The target is a bacterial ubiquitin Mut7-C domain-containing protein, possibly a single domain of it.

Target sequence: MINVTVKLSADLRRYRPALKIDESLPLSVPEETTLLELLSGILQIPAHAIAIPIVNGVKCKLNQKLAEGDQVAFWPPMAGG

Starting antibody Fv, with VH and VL each numbered sequentially: VH: QVQLVQSGAEVKKPGSSVKVSCKASGGSANLGLLSWVRQAPGQGLEWMGWILASYGKTNYAQKFQGRVIITADESSNTAYMELNSLKSEDTAVYYCAKGVLLPDPSSGKYYFVPLAIWGQGTMVTVSS VL: DIVLTQTPLSLPVSLGDQASISCRSSQSLLSSDGNSDLHWYLQKPGQSPKLLIYKASTRLSGVPDRFSGSGSGTDFTLKISRVEAEDLGVYFCSQGPSILSLTFGAGTKLELK

Computed backbone of the complex, before any changes:
């Protein structure tokens, strides 16, 4: 198991309604877990709800493996006017 | 609270295939990571594989590679397990099981438990 | 693969007895945060398995406090302080989650003498 933290930005907090604004979700997840497995399998958030996955401040692909201490943020599609 | 409801018992001949369904109902979560586990009569539990239901990505236990196909229909919140080329030793109860994030009160962290919620099981009997 | 060895395989008891079930892992299940990735299930006759304890010692909500889990790394124990009729069945330990595979102990049947 490795330890990561997840921020769910904007309307994504609806998938975890007990989270307060700006509160991070601390998780213990298996070694070799990818962003896709975290998002879809563990957090159970559909991919169409995500526009930008960010790990340690850097935009990443969903097939990237997580590492101990990673700070993950998911952002929804930008609200276009 | 989420419940997993599986299709009914089946009797199959050797060499045929079976497809078992598992539908999530109640609660607000989608299927997420869903596993299939079987149990032969009087024996222990054997993990067969999992699916990431929203994406269709699968991971199969090596023993079942090439014989098992796990699929999901996200719109109906239903997963399927198909086992081909059935033999008498495939006689078992087949379970689906869903992962859940569970809290650790002492640390404030959440832990993923992949086999937290189980379906009622589907008996598959393979006999001539 | 990680092998989980449960002992005993059969545990005859009288109601009101203490019961102790062992699970030994072939590899350490210890995480960097000090928790161990071992879970306990009870399968009552004719039913599907039900989660009792996760991460070695944390009881799932609704599980009576007569159940306790302990151990770390490779050696784990499930104790029942006072066995009741509803506790009878087969107890499984499992290691997980592993993204590559999941494994179970062979089970311990808790049954009346």

Every structure and outcome described here is a prediction, and none rests on a binding measurement.

## VH N30->T

In the starting design, which is the first baseline, VH N30 of CDR-H1 packs against target Q44 and hydrogen-bonds to its backbone. With N30->T, predicted binding is essentially unchanged, and the baseline stays. Threonine keeps the hydrogen bond and rests against target P46 instead, so either small polar side chain seems to serve.

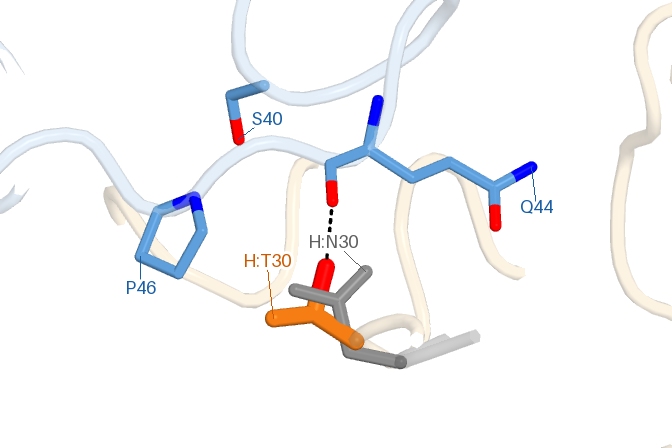
VH N30->T beside target S40, Q44 and P46, with the old side chain in gray, the new one in orange and target residues in blue. The close-ups each come from a single predicted structure, whose polar contacts are dashed; the text counts only contacts that most of the models share.

## VH G32->Q

VH G32, also in CDR-H1, only grazes target S40, G41 and Q44. The G32->Q mutant ranks worse and is set aside. It yields no reliable pose, so its contacts cannot be read. There may be too little room for a side chain, or the loop may need glycine's backbone freedom.

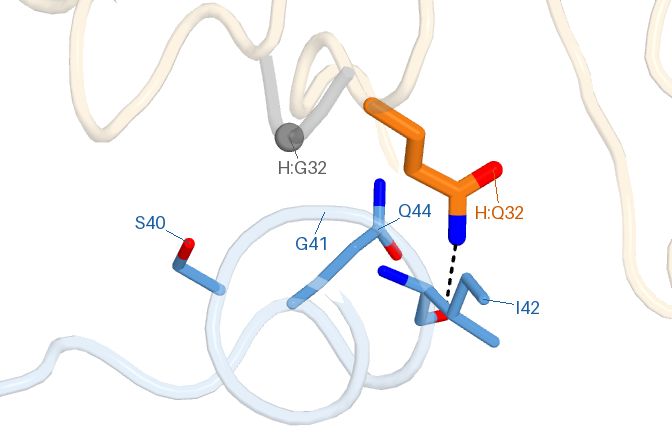
VH G32->Q with target S40, G41, I42 and Q44.

## VL S31->Y

VL S31 in CDR-L1 lies against target M1. The substitution S31->Y is predicted to be harmless but brings no gain, and it is not kept. Tyrosine also packs on M1. Elsewhere, VH Y110 and F112 gain packing on target L27 and G41, while losses include the hydrogen bond from VL S32 to target E68. These shifts may roughly cancel.

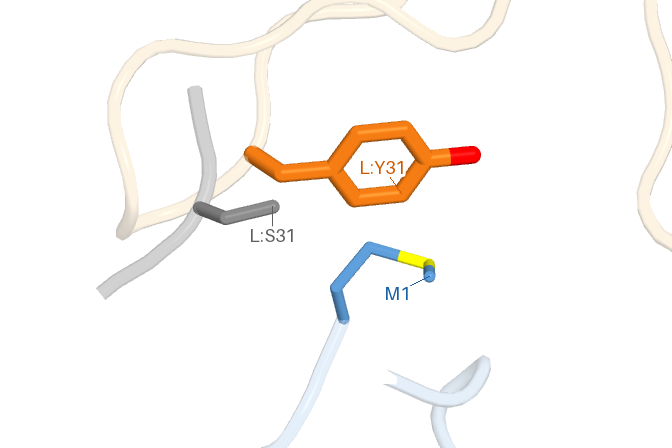
VL S31->Y next to target M1.

## VH Y55->R with VH Y111->F

VH Y55 in CDR-H2 packs on the target's helical residues L36 and A47, and VH Y111 in CDR-H3 on strand residue S28. Together, Y55->R and Y111->F are predicted to diminish binding, so neither is kept. No dependable pose emerges. Arginine brings charge to a nonpolar patch and phenylalanine removes a hydroxyl, but their effects cannot be separated.

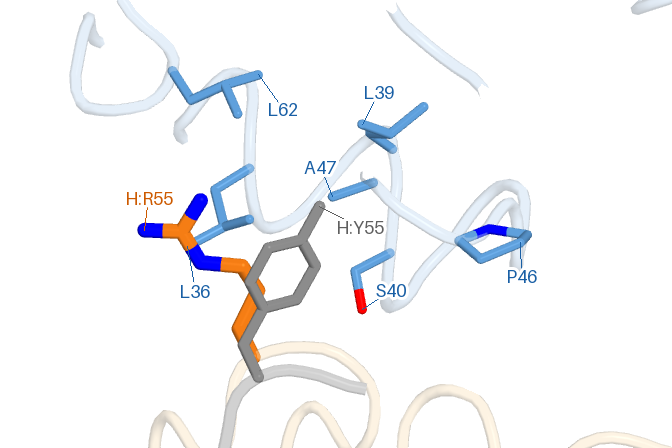
VH Y55->R, laid onto the baseline's pose, with target L36, L39, S40, P46, A47 and L62.

## VH Y111->Q

Here VH Y111, which rests on target S28, changes alone. Y111->Q ranks worse, and tyrosine stays. The mutant's placement is too uncertain to show new contacts. Flexible glutamine may be a poor replacement for a broad ring lying against the strand.

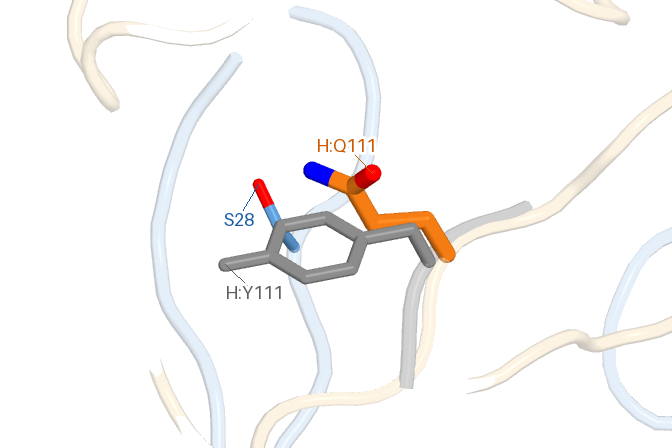
VH Y111->Q beside target S28.

## VL S32->D

VL S32 in CDR-L1 hydrogen-bonds to target E68. After S32->D, the design ranks about the same, leaving the baseline in place. Aspartate loses that bond and sits near the like charge of target E31, while VH F112 gains packing on target G41. The contacts do not clearly explain the tolerance, though solvent may screen the repulsion.

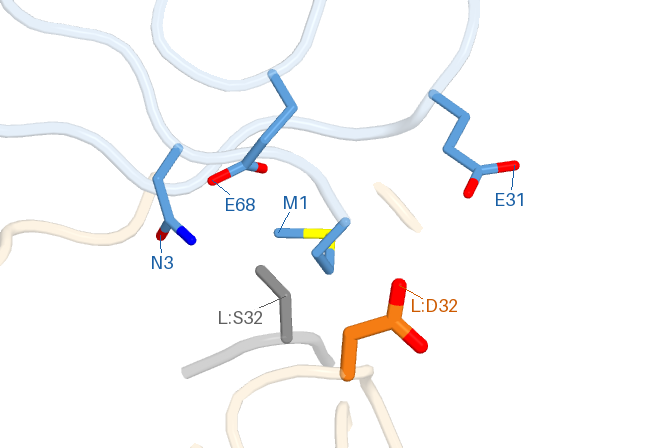
VL S32->D with target M1, N3, E31 and E68.

## VL I99->L

VL I99 in CDR-L3 packs against target E37. With I99->L the modelled interface improves, and this mutant becomes the baseline. Leucine retains E37 and also reaches target P30, while VH W50 now packs on E37. Moving the branch one carbon farther from the backbone probably lets the same nonpolar bulk fit more closely.

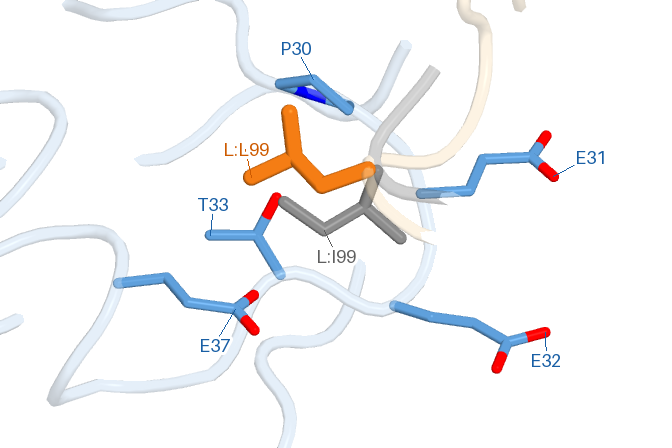
VL I99->L with target P30, E31, E32, T33 and E37.

## VH F112->P

In this baseline, VH F112 of CDR-H3 packs on target P30 and I42 and forms a backbone hydrogen bond with target S28. F112->P is predicted to be harmful and is dropped. Proline keeps only the I42 contact, and VH L33, W50 and L52 lose contacts with the target helix. Lacking both an amide hydrogen and a large ring, proline probably weakens the strand pairing and the packing beside it.

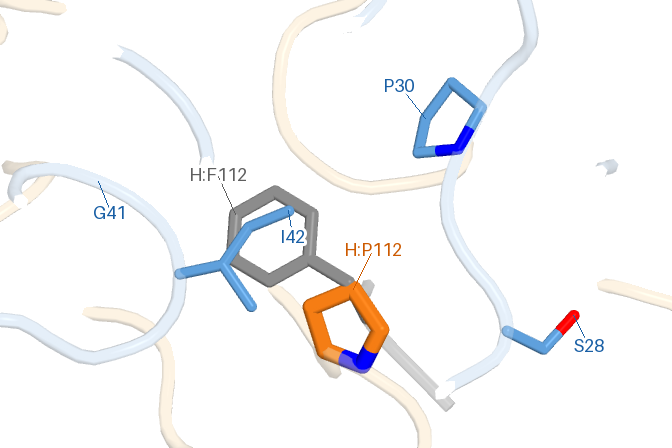
VH F112->P with target S28, P30, G41 and I42.

## VH Y55->F with VL D33->E

VH Y55 covers target L36 and A47, whereas VL D33 in CDR-L1 hardly reaches target N3. Combining Y55->F and D33->E sharply reduces predicted binding, and both are discarded. With no trustworthy pose, the contacts cannot say why such conservative changes cost so much. The missing hydroxyl, the longer acidic side chain or both could be responsible.

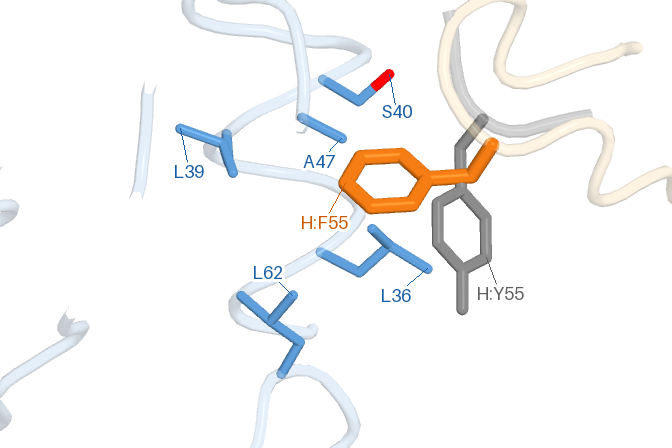
VH Y55->F with target L36, L39, S40, A47 and L62.

## VH L52->N with VH G108->T

VH L52 in CDR-H2 packs on target L36 and E37, and VH G108 in CDR-H3 just brushes target P26. The pair L52->N and G108->T is predicted to boost binding, and both enter the baseline.

Asparagine hydrogen-bonds to target S40 and the backbone of L36, while threonine remains at the fringe of P26. VH Y55 gains a hydrogen bond to the backbone of target A47, although VH N30 and S54 lose theirs to target Q44 and S40. An amide plausibly suits the helix's exposed polar groups, but neither substitution is tested alone, so the credit belongs to the pair.

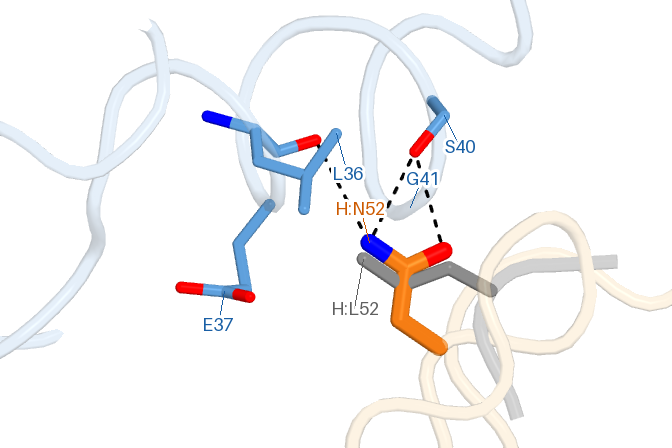
VH L52->N with target L36, E37, S40 and G41.

## VL P97->R

VL P97 in CDR-L3 makes backbone hydrogen bonds with target M1 and E31. The P97->R mutant ranks better and takes over as the baseline. Arginine gives up the M1 bond but keeps the one to E31, adding packing and a salt bridge with that glutamate. VH N52 also gains a hydrogen bond to target E37. The likely benefit is a long, positive side chain meeting an acidic loop.

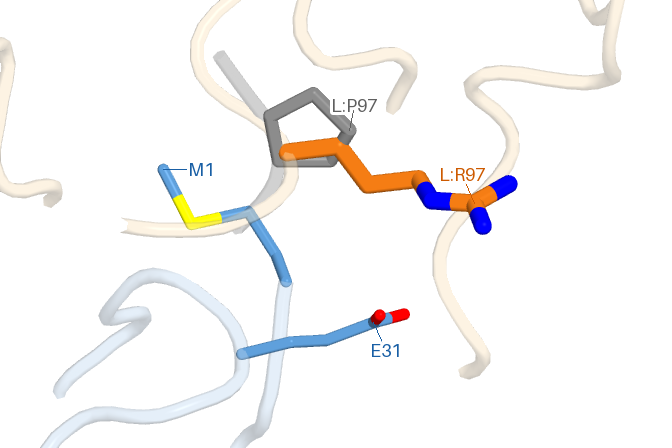
VL P97->R with target M1 and E31.

## VH G32->T

VH G32 still only skims target S40, G41 and Q44. With G32->T the modelled interface deteriorates greatly, and glycine is retained. Threonine packs on S40 and G41 and hydrogen-bonds to the G41 backbone. However, VH L33 loses its own backbone bond to G41, and VH N52 loses its bonds to target L36 and E37. The added side chain seems to gain contacts by displacing its neighbors.

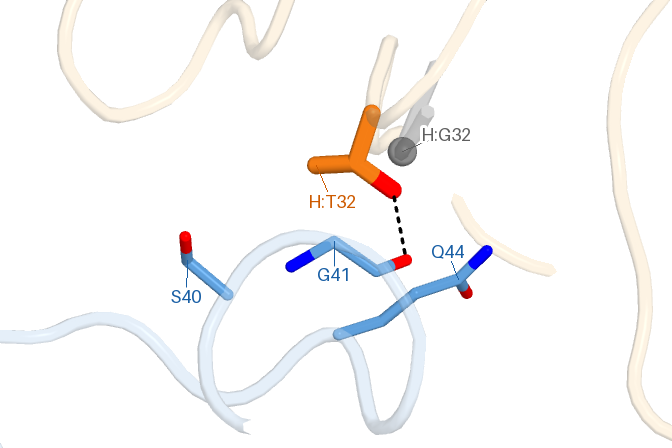
VH G32->T with target S40, G41 and Q44.

## VL S31->Y in the current baseline

VL S31 now hydrogen-bonds to target N3. Repeating S31->Y in this setting leaves predicted binding about the same, and serine stays. Tyrosine trades the hydrogen bond for packing on target M1, while VL D33 and VH N30 lose packing on target N3 and Q44. This position appears to accept either a small polar group or a ring.

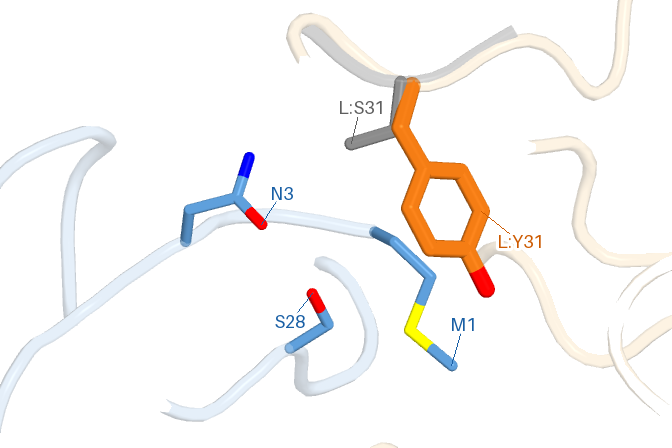
VL S31->Y with target M1, N3 and S28.

## VH L33->R

VH L33 in CDR-H1 packs on target G41 and shares a backbone hydrogen bond with it. L33->R ranks far worse and is not adopted. Arginine forms a salt bridge with target E37 but leaves G41, and VH N52, Y55 and K57 each lose contact at the helical face. Since VH K57 already pairs with E37 in the baseline, another positive charge probably offers too little to repay the disturbance.

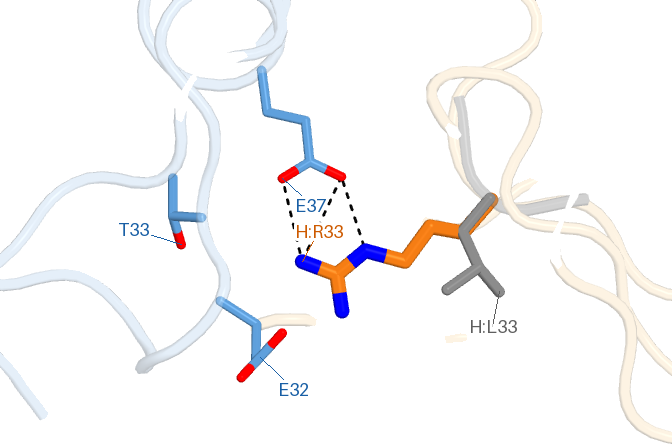
VH L33->R, with the baseline laid onto the mutant's pose, near target E32, T33 and E37.

## VH G32->H

VH G32, in light contact with target S40, G41 and Q44, is changed by G32->H. Predicted binding is greatly reduced, so the baseline stands. Histidine packs on target E37 and G41, but VH L33 loses its hold on G41 and VH W50 its packing on E37. Glutamine, threonine and histidine all fare worse despite their different shapes, which suggests that the fit depends on having no side chain here.

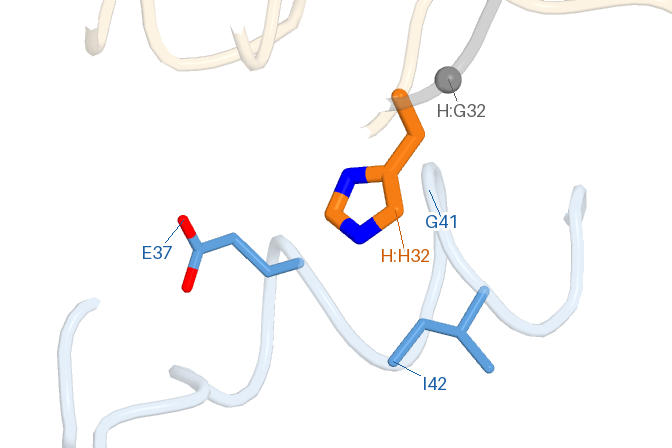
VH G32->H, with the baseline laid onto the mutant's pose, near target E37, G41 and I42.

## The resulting design

The best design carries VH L52->N, VH G108->T, VL P97->R and VL I99->L. It ranks far better than the start, and its interface is modelled with confidence.

Final sequence: VH: QVQLVQSGAEVKKPGSSVKVSCKASGGSANLGLLSWVRQAPGQGLEWMGWINASYGKTNYAQKFQGRVIITADESSNTAYMELNSLKSEDTAVYYCAKGVLLPDPSSTKYYFVPLAIWGQGTMVTVSS VL: DIVLTQTPLSLPVSLGDQASISCRSSQSLLSSDGNSDLHWYLQKPGQSPKLLIYKASTRLSGVPDRFSGSGSGTDFTLKISRVEAEDLGVYFCSQGRSLLSLTFGAGTKLELK

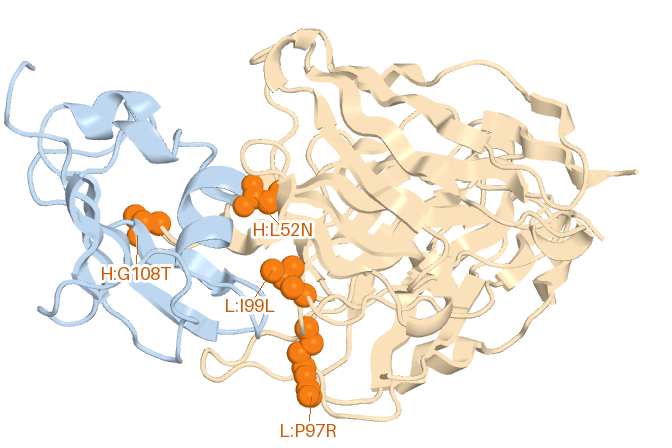
The whole final complex, with the target in pale blue, the binder in pale orange and side chains that differ from the start as orange spheres.

## What the target asks of a binder

Along the target helix from L36 to G41, the predictions favor a close fit: glycine at VH 32, leucine at VH 33, and VH W50 and K57 against target E37. Hydrogen-bonding asparagine at VH 52 is favored in combination with VH T108. VH Y55 covers target L36 and A47, though it is never varied alone.

At the target strand, they favor CDR-H3 backbone pairing with P26 and S28, aromatic rings at VH 111 and 112, and nonpolar packing on target I42. Near target P30 and E31, they favor leucine at VL 99 and positively charged arginine at VL 97. VH 30, VL 31 and VL 32 tolerate the substitutions tried.

The predictions argue against side chains at VH 32, arginine at VH 33, glutamine at VH 111 and proline at VH 112. A new hydrogen bond or salt bridge appears to be worth little when it unseats the contacts around it.